The target was the coenzyme Q-binding protein COQ10 START domain-containing protein from a Euryarchaeota archaeon.

Target sequence: MIKNEDYIWEITRKVLINSHISKVWDIISSERHLENFHPFCKKNQIKVWDNDSHADSIEYYNNRILYRNFYNWFEGKGFDLTISDLEGNDSLVFWRLSESDKNTLLSITIKPYIYNKGSKLKNFIPYFAFIRPKLANYLYSVLMGLKHYSETDQTVVRDQFGRHSWFS

Starting minibinder sequence: SLKEEIEKLAKKLFKRFDKIEKKYDDKDDELVEKQGSVPKAEDDAIKKESALAMIQNFIDFMKDLKKLIKKHQ

Predicted structure:
Amino acid sequence: MIKNEDYIWEITRKVLINSHISKVWDIISSERHLENFHPFCKKNQIKVWDNDSHADSIEYYNNRILYRNFYNWFEGKGFDLTISDLEGNDSLVFWRLSESDKNTLLSITIKPYIYNKGSKLKNFIPYFAFIRPKLANYLYSVLMGLKHYSETDQTVVRDQFGRHSWFS
Amino acid sequence: SLKEEIEKLAKKLFKRFDKIEKKYDDKDDELVEKQGSVPKAEDDAIKKESALAMIQNFIDFMKDLKKLIKKHQ
């Protein structure tokens, strides 16, 4: 059972996309969507993708593979997912869309599993010194990738918005 | 007890961390509203300011913790 209260901290980053919300939704709700805009995604393989269930995997260019399980799906508005390794370590990720005039405000929130459960006192230095800055850099690249693809229809290339020590 | 006083001090530390985090997240949000995204240079500057503020908060916590331990001696 997924419990939001088991995670101490979260990080949210946002981007304004100069494209209509229906287009941005079509992009992020499509099979293998990460291959179009995620600058660290080598391969985005589908496990199941139908009206009732969504699950896939992301293989990064350093050959690491993580598994996504979408447990809440809000048609046209966003989704909630776990991203997991094979050891059962689950991070929570929340994608949300809203209209901003004719454009789209998109946010991604991450609740990482590492240094983020149990004691705040034991976790705060590694979380704020290492985890949060790395996640901030990750989210910047992913959001800029989605903005680029949504606005130009041009597929994002490897590391287009900078390298990342965890995924490049 | 000393344990209870240390817990109170730690809660103060984390309340201040939350305020610092919110302040700098709000700066990012303001740039998104104005420009659509946060340029890397401005994001790096905001992260540096945030890191310095969090370091100072930790320093203040350590000073208060030292005073608390001396008081209990």

All structures and outcomes described here were computed, so they reflect predictions rather than measured affinities.

The first trial put histidine in place of Asp43, in the binder's second helix, and predicted affinity increased greatly. The aspartate had only grazed target Arg13 and Asn137. The histidine lay against target Ala136 and Tyr140 and formed a hydrogen bond with Asn137. Elsewhere, binder Ser37 settled against target Met144 and Lys147, and binder Lys47 against target Asn137. A ring offering both a flat face and polar nitrogens probably suited this partly nonpolar helical surface better than a short carboxylate. This variant became the baseline, the design to build on and compare against.

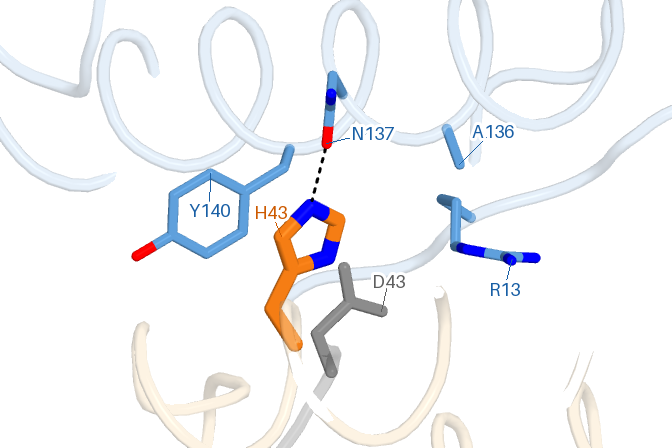
Histidine (orange) in place of binder Asp43 (gray), with target Arg13, Ala136, Asn137 and Tyr140 in blue. The close-ups each come from a single predicted structure, whose polar contacts are dashed; some don't hold up in repeat predictions, and the text doesn't count them.

The second trial combined alanine in place of Asp28, in the binder's first helix, with valine in place of Phe58, in its second. The pair was predicted to be tolerated. Alanine gave up the salt bridge to target Arg13 and found no lasting partner, while valine still reached target Phe124 and Ile125. Neither that bridge nor the aromatic ring appeared essential, although the replacements were not tested separately. With no improvement, neither was kept.

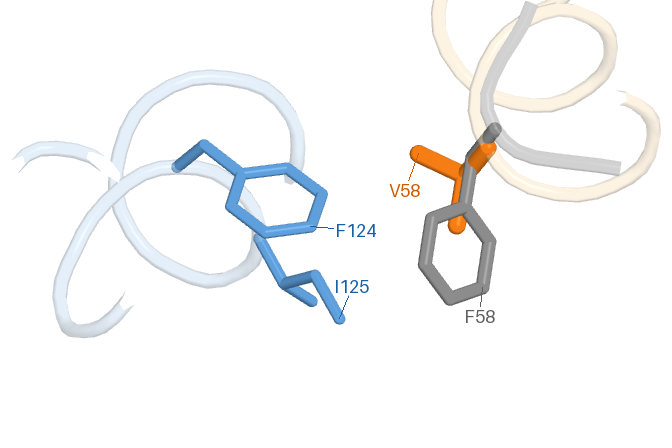
Valine in place of binder Phe58, with target Phe124 and Ile125.

Glutamine in place of Asp29, in the binder's first helix, was predicted to weaken binding in the third trial. The aspartate had rested against Lys14, on a target strand, and formed a salt bridge with it. Neutral glutamine hardly reached that lysine, and losing the interaction without a local substitute was the likely cost. New hydrogen bonds from the backbone of binder Val38 and Lys40 to target Tyr140 did not compensate, and Asp29 stayed.

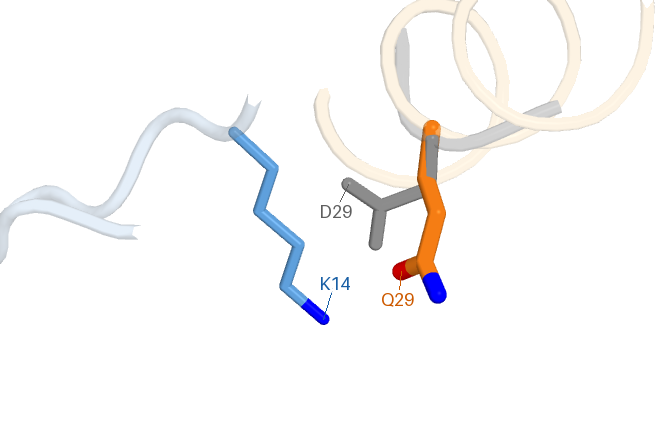
Glutamine in place of binder Asp29, with target Lys14.

With glutamine in place of the binder's His43 in the fourth trial, predicted affinity decreased. Glutamine kept contact with target Tyr140 but lost the histidine's contact with Ala136 and its hydrogen bond to Asn137. Binder Lys40 also came away from target Tyr140. Being able to form hydrogen bonds was apparently not enough here, perhaps because the flexible amide covered less of the target helix than the ring. The baseline retained histidine.

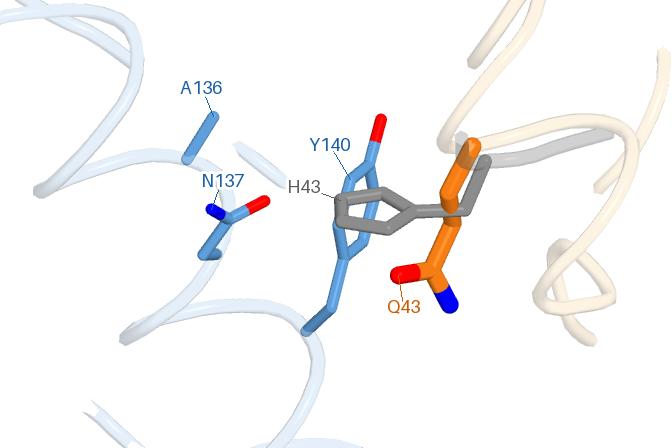
Glutamine in place of binder His43, with target Ala136, Asn137 and Tyr140.

The fifth trial put glutamate in place of Asp29 and valine in place of Ser37, in the loop between the binder's helices. Together they were predicted to be damaging, and both were dropped. Glutamate preserved the salt bridge to target Lys14 but no longer nestled against it, while valine touched target Met144 and Lys147 as serine had. A looser fit of the longer acid or strain from a branched residue in the loop could have been responsible, and the trial could not separate them.

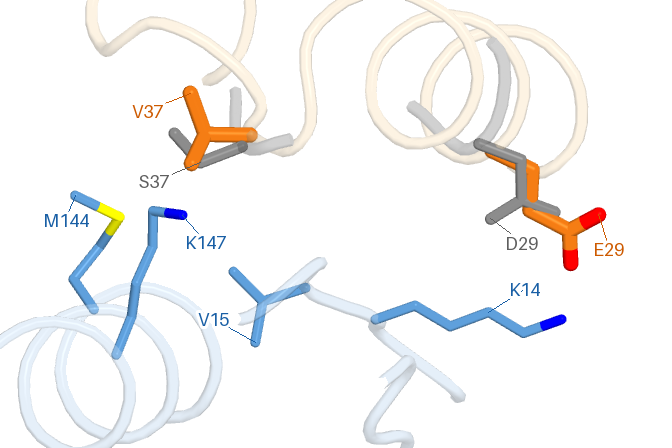
Valine in place of binder Ser37 and glutamate in place of binder Asp29, with target Lys14, Val15, Met144 and Lys147.

In the sixth trial, glycine in place of the binder's Ser37 lowered predicted affinity. The contacts with target Met144 and Lys147 disappeared, leaving only a faint approach to target Val15. Removing the side chain probably cost the loop a small foothold and may have made it more flexible. The backbone of binder Val38 and Lys40 again bonded to target Tyr140 without rescuing the design, so serine remained.

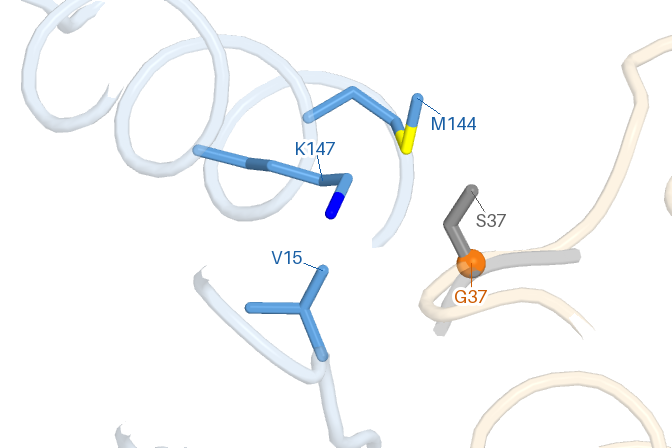
Glycine in place of binder Ser37, with target Val15, Met144 and Lys147.

Tyrosine in place of the binder's Phe58, the seventh trial, left predicted affinity about the same. The new ring met target Phe124 and Ile125 just as the old one had, suggesting that this nonpolar patch could accommodate a hydroxyl but had little use for it. Added contacts between binder Met54 and target Phe124, and between binder Phe61 and target Leu121, brought no evident benefit. The baseline was unchanged.

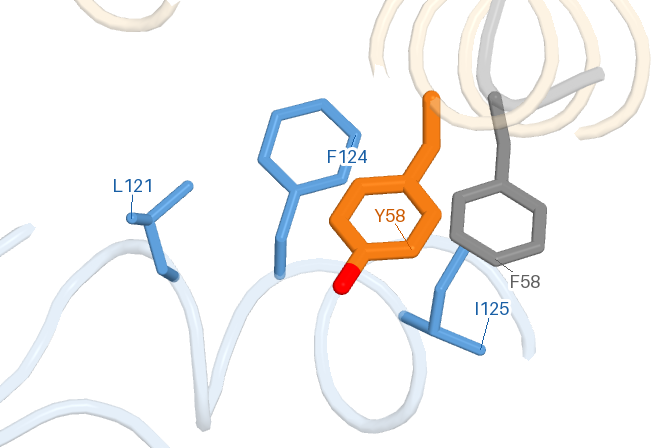
Tyrosine in place of binder Phe58, with target Leu121, Phe124 and Ile125.

The eighth trial, leucine in place of Lys40 at the start of the binder's second helix, was predicted to be tolerated. Both side chains leaned on target Tyr140, and the variant added backbone hydrogen bonds to that tyrosine from binder Leu40 and Val38. Lysine may therefore have contributed mainly through its hydrocarbon stem, which leucine could imitate without a charge. Leucine was not carried forward.

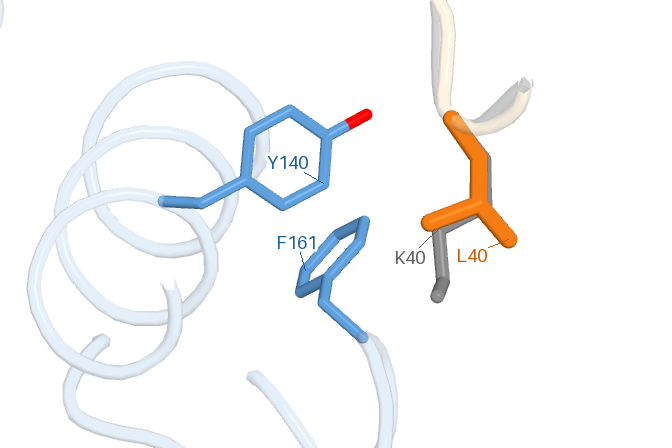
Leucine in place of binder Lys40, with target Tyr140 and Phe161.

The ninth trial put tryptophan in place of Lys47, in the binder's second helix, and predicted binding was essentially unchanged. Lysine had touched target Pro133 and Asn137, hydrogen bonding to the latter, whereas the indole spread across target Ile11, Arg13, Arg132 and Ala136. Binder Asp29 left target Lys14 for a salt bridge with Arg13, and the backbone bonds from binder Val38 and Lys40 to target Tyr140 appeared. The gains and losses of this rearrangement may have cancelled, and the baseline stood.

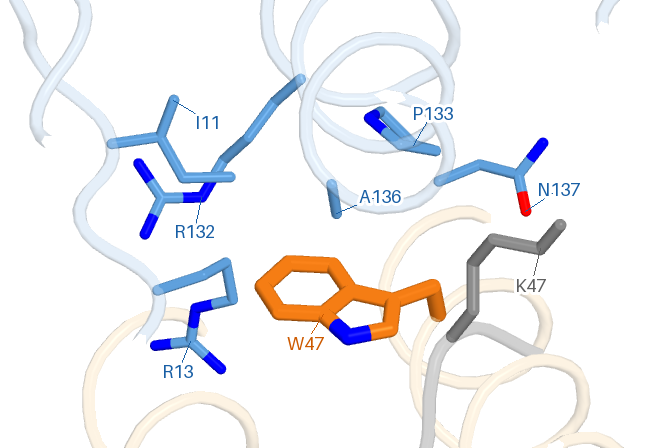
Tryptophan in place of binder Lys47, with target Ile11, Arg13, Arg132, Pro133, Ala136 and Asn137.

Valine in place of the binder's Lys47, in the tenth trial, was predicted to strengthen binding. Valine kept only the contact with target Pro133, surrendering the hydrogen bond to Asn137, while the backbone of binder Lys40 gained a bond to target Tyr140. A compact nonpolar group plausibly fitted the proline ring well. Removing a positive charge near the target's arginines might also have helped, but tryptophan had done that with no net gain, so size probably mattered. Val47 joined His43 in the baseline.

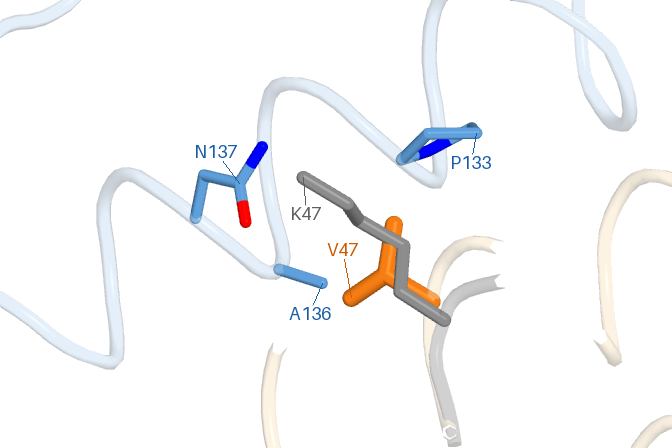
Valine in place of binder Lys47, with target Pro133, Ala136 and Asn137.

The eleventh trial paired arginine in place of Gly36, in the binder's loop, with arginine in place of Lys40, and predicted affinity decreased sharply. Glycine's backbone had been hydrogen bonded to that of Leu16 on a target strand, but the Arg36 backbone bonded to target Lys147 instead. Binder Ser37 lost its hold on target Met144 and Lys147, and binder Asp28 lost its bridge to target Arg13. Binder Arg40 kept the lysine's interactions with target Tyr140 and added a bond to the backbone of target Phe161, while binder Val38 also engaged Tyr140. The pattern suggested a displaced loop, though neither replacement could be blamed alone. Both were discarded.

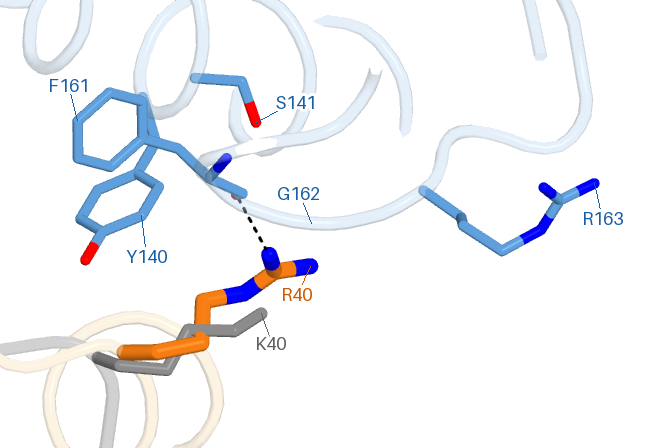
Arginine in place of binder Lys40, with target Tyr140, Ser141, Phe161, Gly162 and Arg163.

In the twelfth trial, tyrosine in place of Met54, in the binder's second helix, made no appreciable difference to predicted affinity. Either side chain lay against target Phe128. That aromatic surface seemed to accept a flexible thioether and another ring about equally, and methionine stayed in the baseline.

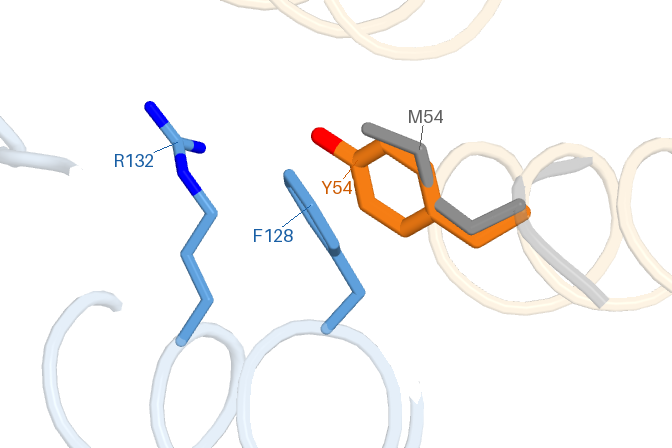
Tyrosine in place of binder Met54, with target Phe128 and Arg132.

Tyrosine in place of Phe14, in the binder's first helix, was predicted to be tolerated in the thirteenth trial. It held on to target Lys120 and Leu121 but lost Phe124. Meanwhile binder Met54, Ile55 and Phe61 picked up target Phe124, Ala129 and Leu121, respectively, and the backbone bond from binder Lys40 to target Tyr140 lapsed. The nonpolar contacts appeared to have been redistributed without net benefit, and Phe14 was retained.

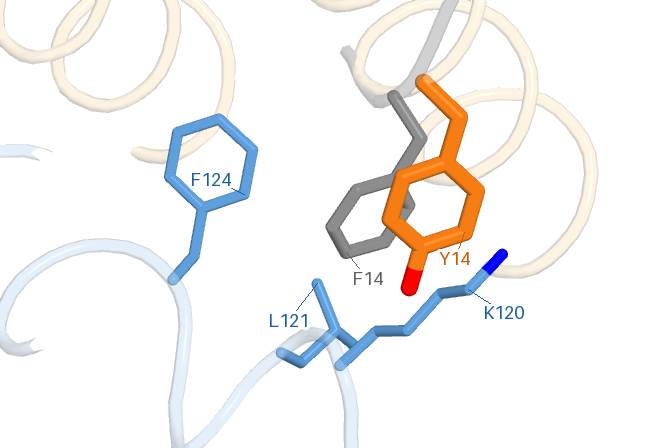
Tyrosine in place of binder Phe14, with target Lys120, Leu121 and Phe124.

The fourteenth trial put tyrosine in place of the binder's Gly36 and was predicted to be severely damaging. The ring rested on target Leu16, but the main-chain hydrogen bond to that residue gave way to one with target Lys147, and binder Asp28 again lost target Arg13. This single replacement thus reproduced several changes seen with the arginine pair. Glycine can adopt backbone angles and close approaches that other residues resist, which probably let the loop meet the target strand. The baseline kept it.

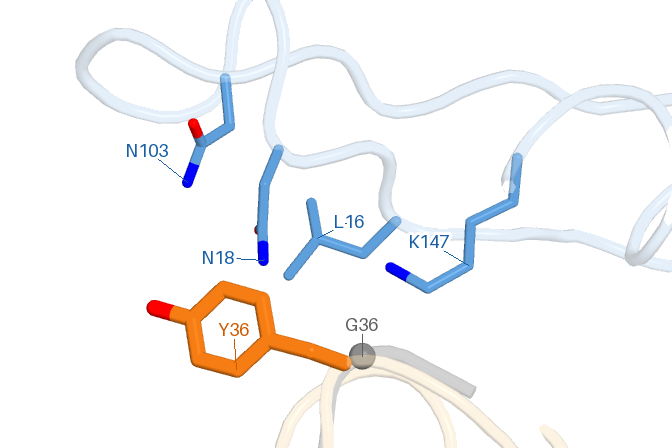
Tyrosine in place of binder Gly36, with target Leu16, Asn18, Asn103 and Lys147.

The fifteenth trial combined glycine in place of Phe17, in the binder's first helix, with arginine in place of Ala51, in its second. The pair was predicted to be advantageous. Phenylalanine had covered target Phe124 and Phe128, whereas glycine merely skimmed Phe124. Alanine had scarcely reached target Pro133, whereas arginine lay along Ala129 and Pro133 and hydrogen bonded to the Ala129 backbone. Binder Glu21, Met54 and Ile55 gained contacts with target Phe128, Phe124 and Ala129, respectively, while binder Lys40 lost its backbone bond to target Tyr140. Arginine's reach may have helped, as may the room left by the ring, but neither effect was isolated. Both replacements entered the baseline.

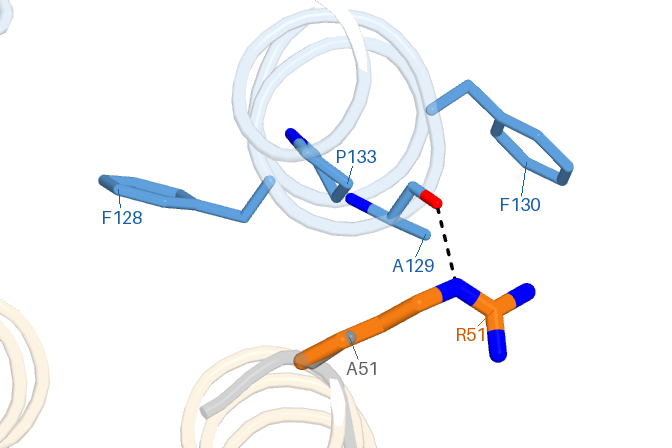
Arginine in place of binder Ala51, with target Phe128, Ala129, Phe130 and Pro133.

With tryptophan in place of the binder's Asp29 and phenylalanine in place of its loop residue Pro39, predicted affinity held steady in the sixteenth trial. Tryptophan lost the salt bridge but lay against target Lys14 and Leu105. Phenylalanine, like proline, made only glancing contact with target Tyr140, to which the backbone of binder Val38 and Lys40 now bonded. Added nonpolar contact may have offset the lost charge in a way glutamine could not, though the paired replacement left this uncertain. Neither was adopted.

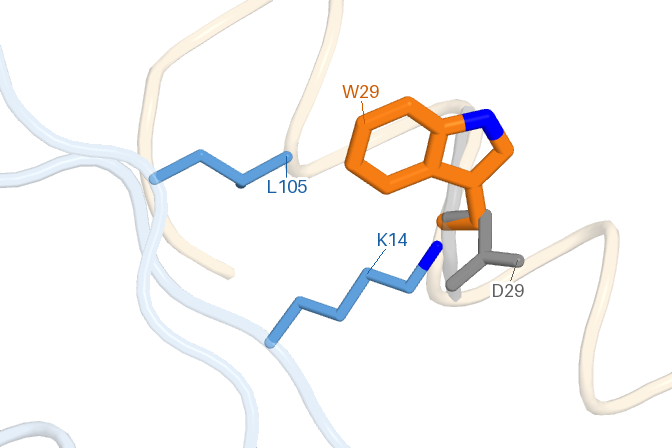
Tryptophan in place of binder Asp29, with target Lys14 and Leu105.

Methionine in place of the binder's His43, the seventeenth trial, was predicted to be tolerated. It fitted against target Asn137 and Tyr140, without the histidine's hydrogen bond or its contact with Ala136. The bond therefore looked dispensable in this baseline. Taken with the poorer predictions for aspartate and glutamine, the result suggested that covering this stretch of target helix mattered more. Histidine stayed.

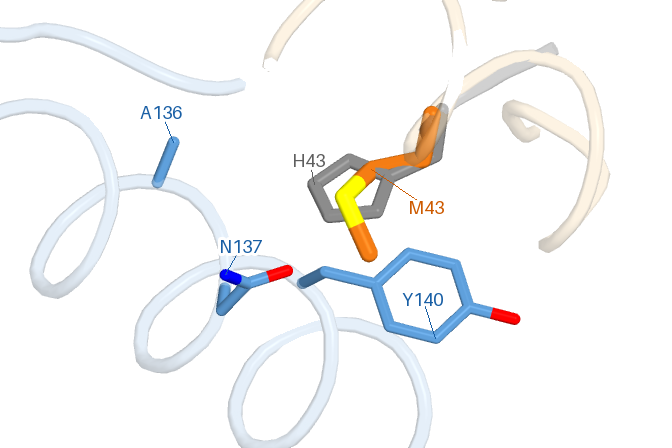
Methionine in place of binder His43, with target Ala136, Asn137 and Tyr140.

The best design overall came from the fifteenth trial. It carried glycine in place of Phe17, histidine in place of Asp43, valine in place of Lys47 and arginine in place of Ala51. Its interface was modelled with confidence, and it was predicted to bind far more strongly than the starting design.

Final minibinder sequence: SLKEEIEKLAKKLFKRGDKIEKKYDDKDDELVEKQGSVPKAEHDAIVKESRLAMIQNFIDFMKDLKKLIKKHQ

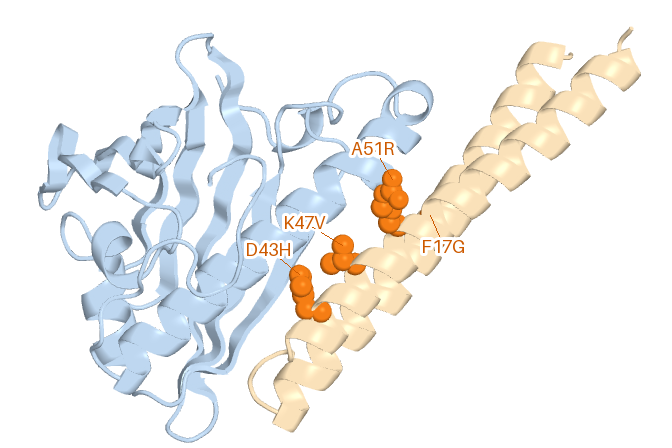
The final complex, with the target in pale blue, the binder in pale orange and the side chains that differ from the start as orange spheres.

Along the target's helical surface, the predictions favored histidine or methionine at binder position 43, against target Asn137 and Tyr140, and a compact nonpolar residue at 47, against target Pro133. Arginine at 51, reaching target Ala129, was favored together with glycine at 17, the only way either was tested. Binder Leu13, Phe14, Met54, Ile55, Phe58 and Phe61 covered the nonpolar patch from target Leu121 to Ala129, where tyrosine at 14, 54 or 58 was accepted without benefit. Lysine and leucine served about equally at binder position 40, beside target Tyr140.

Toward the target's strands, the favored design set binder Val32 against target Lys14 and Val15, and faced the basic cluster of target Arg13, Lys14 and nearby Arg132 with binder Glu21, Asp25, Asp28 and Asp29. Of these acids, Asp28 appeared dispensable, while position 29 seemed to need a close partner in that cluster. In the binder's loop, the predictions favored Gly36 for its backbone bond to target Leu16 and Ser37 for its contact with target Met144 and Lys147. They argued most strongly against a bulky residue at binder position 36, and also against glycine at 37, glutamine at 29, and aspartate or glutamine at 43. Extra backbone bonds to target Tyr140 appeared in better, worse and unchanged variants alike, and were no guide to predicted affinity.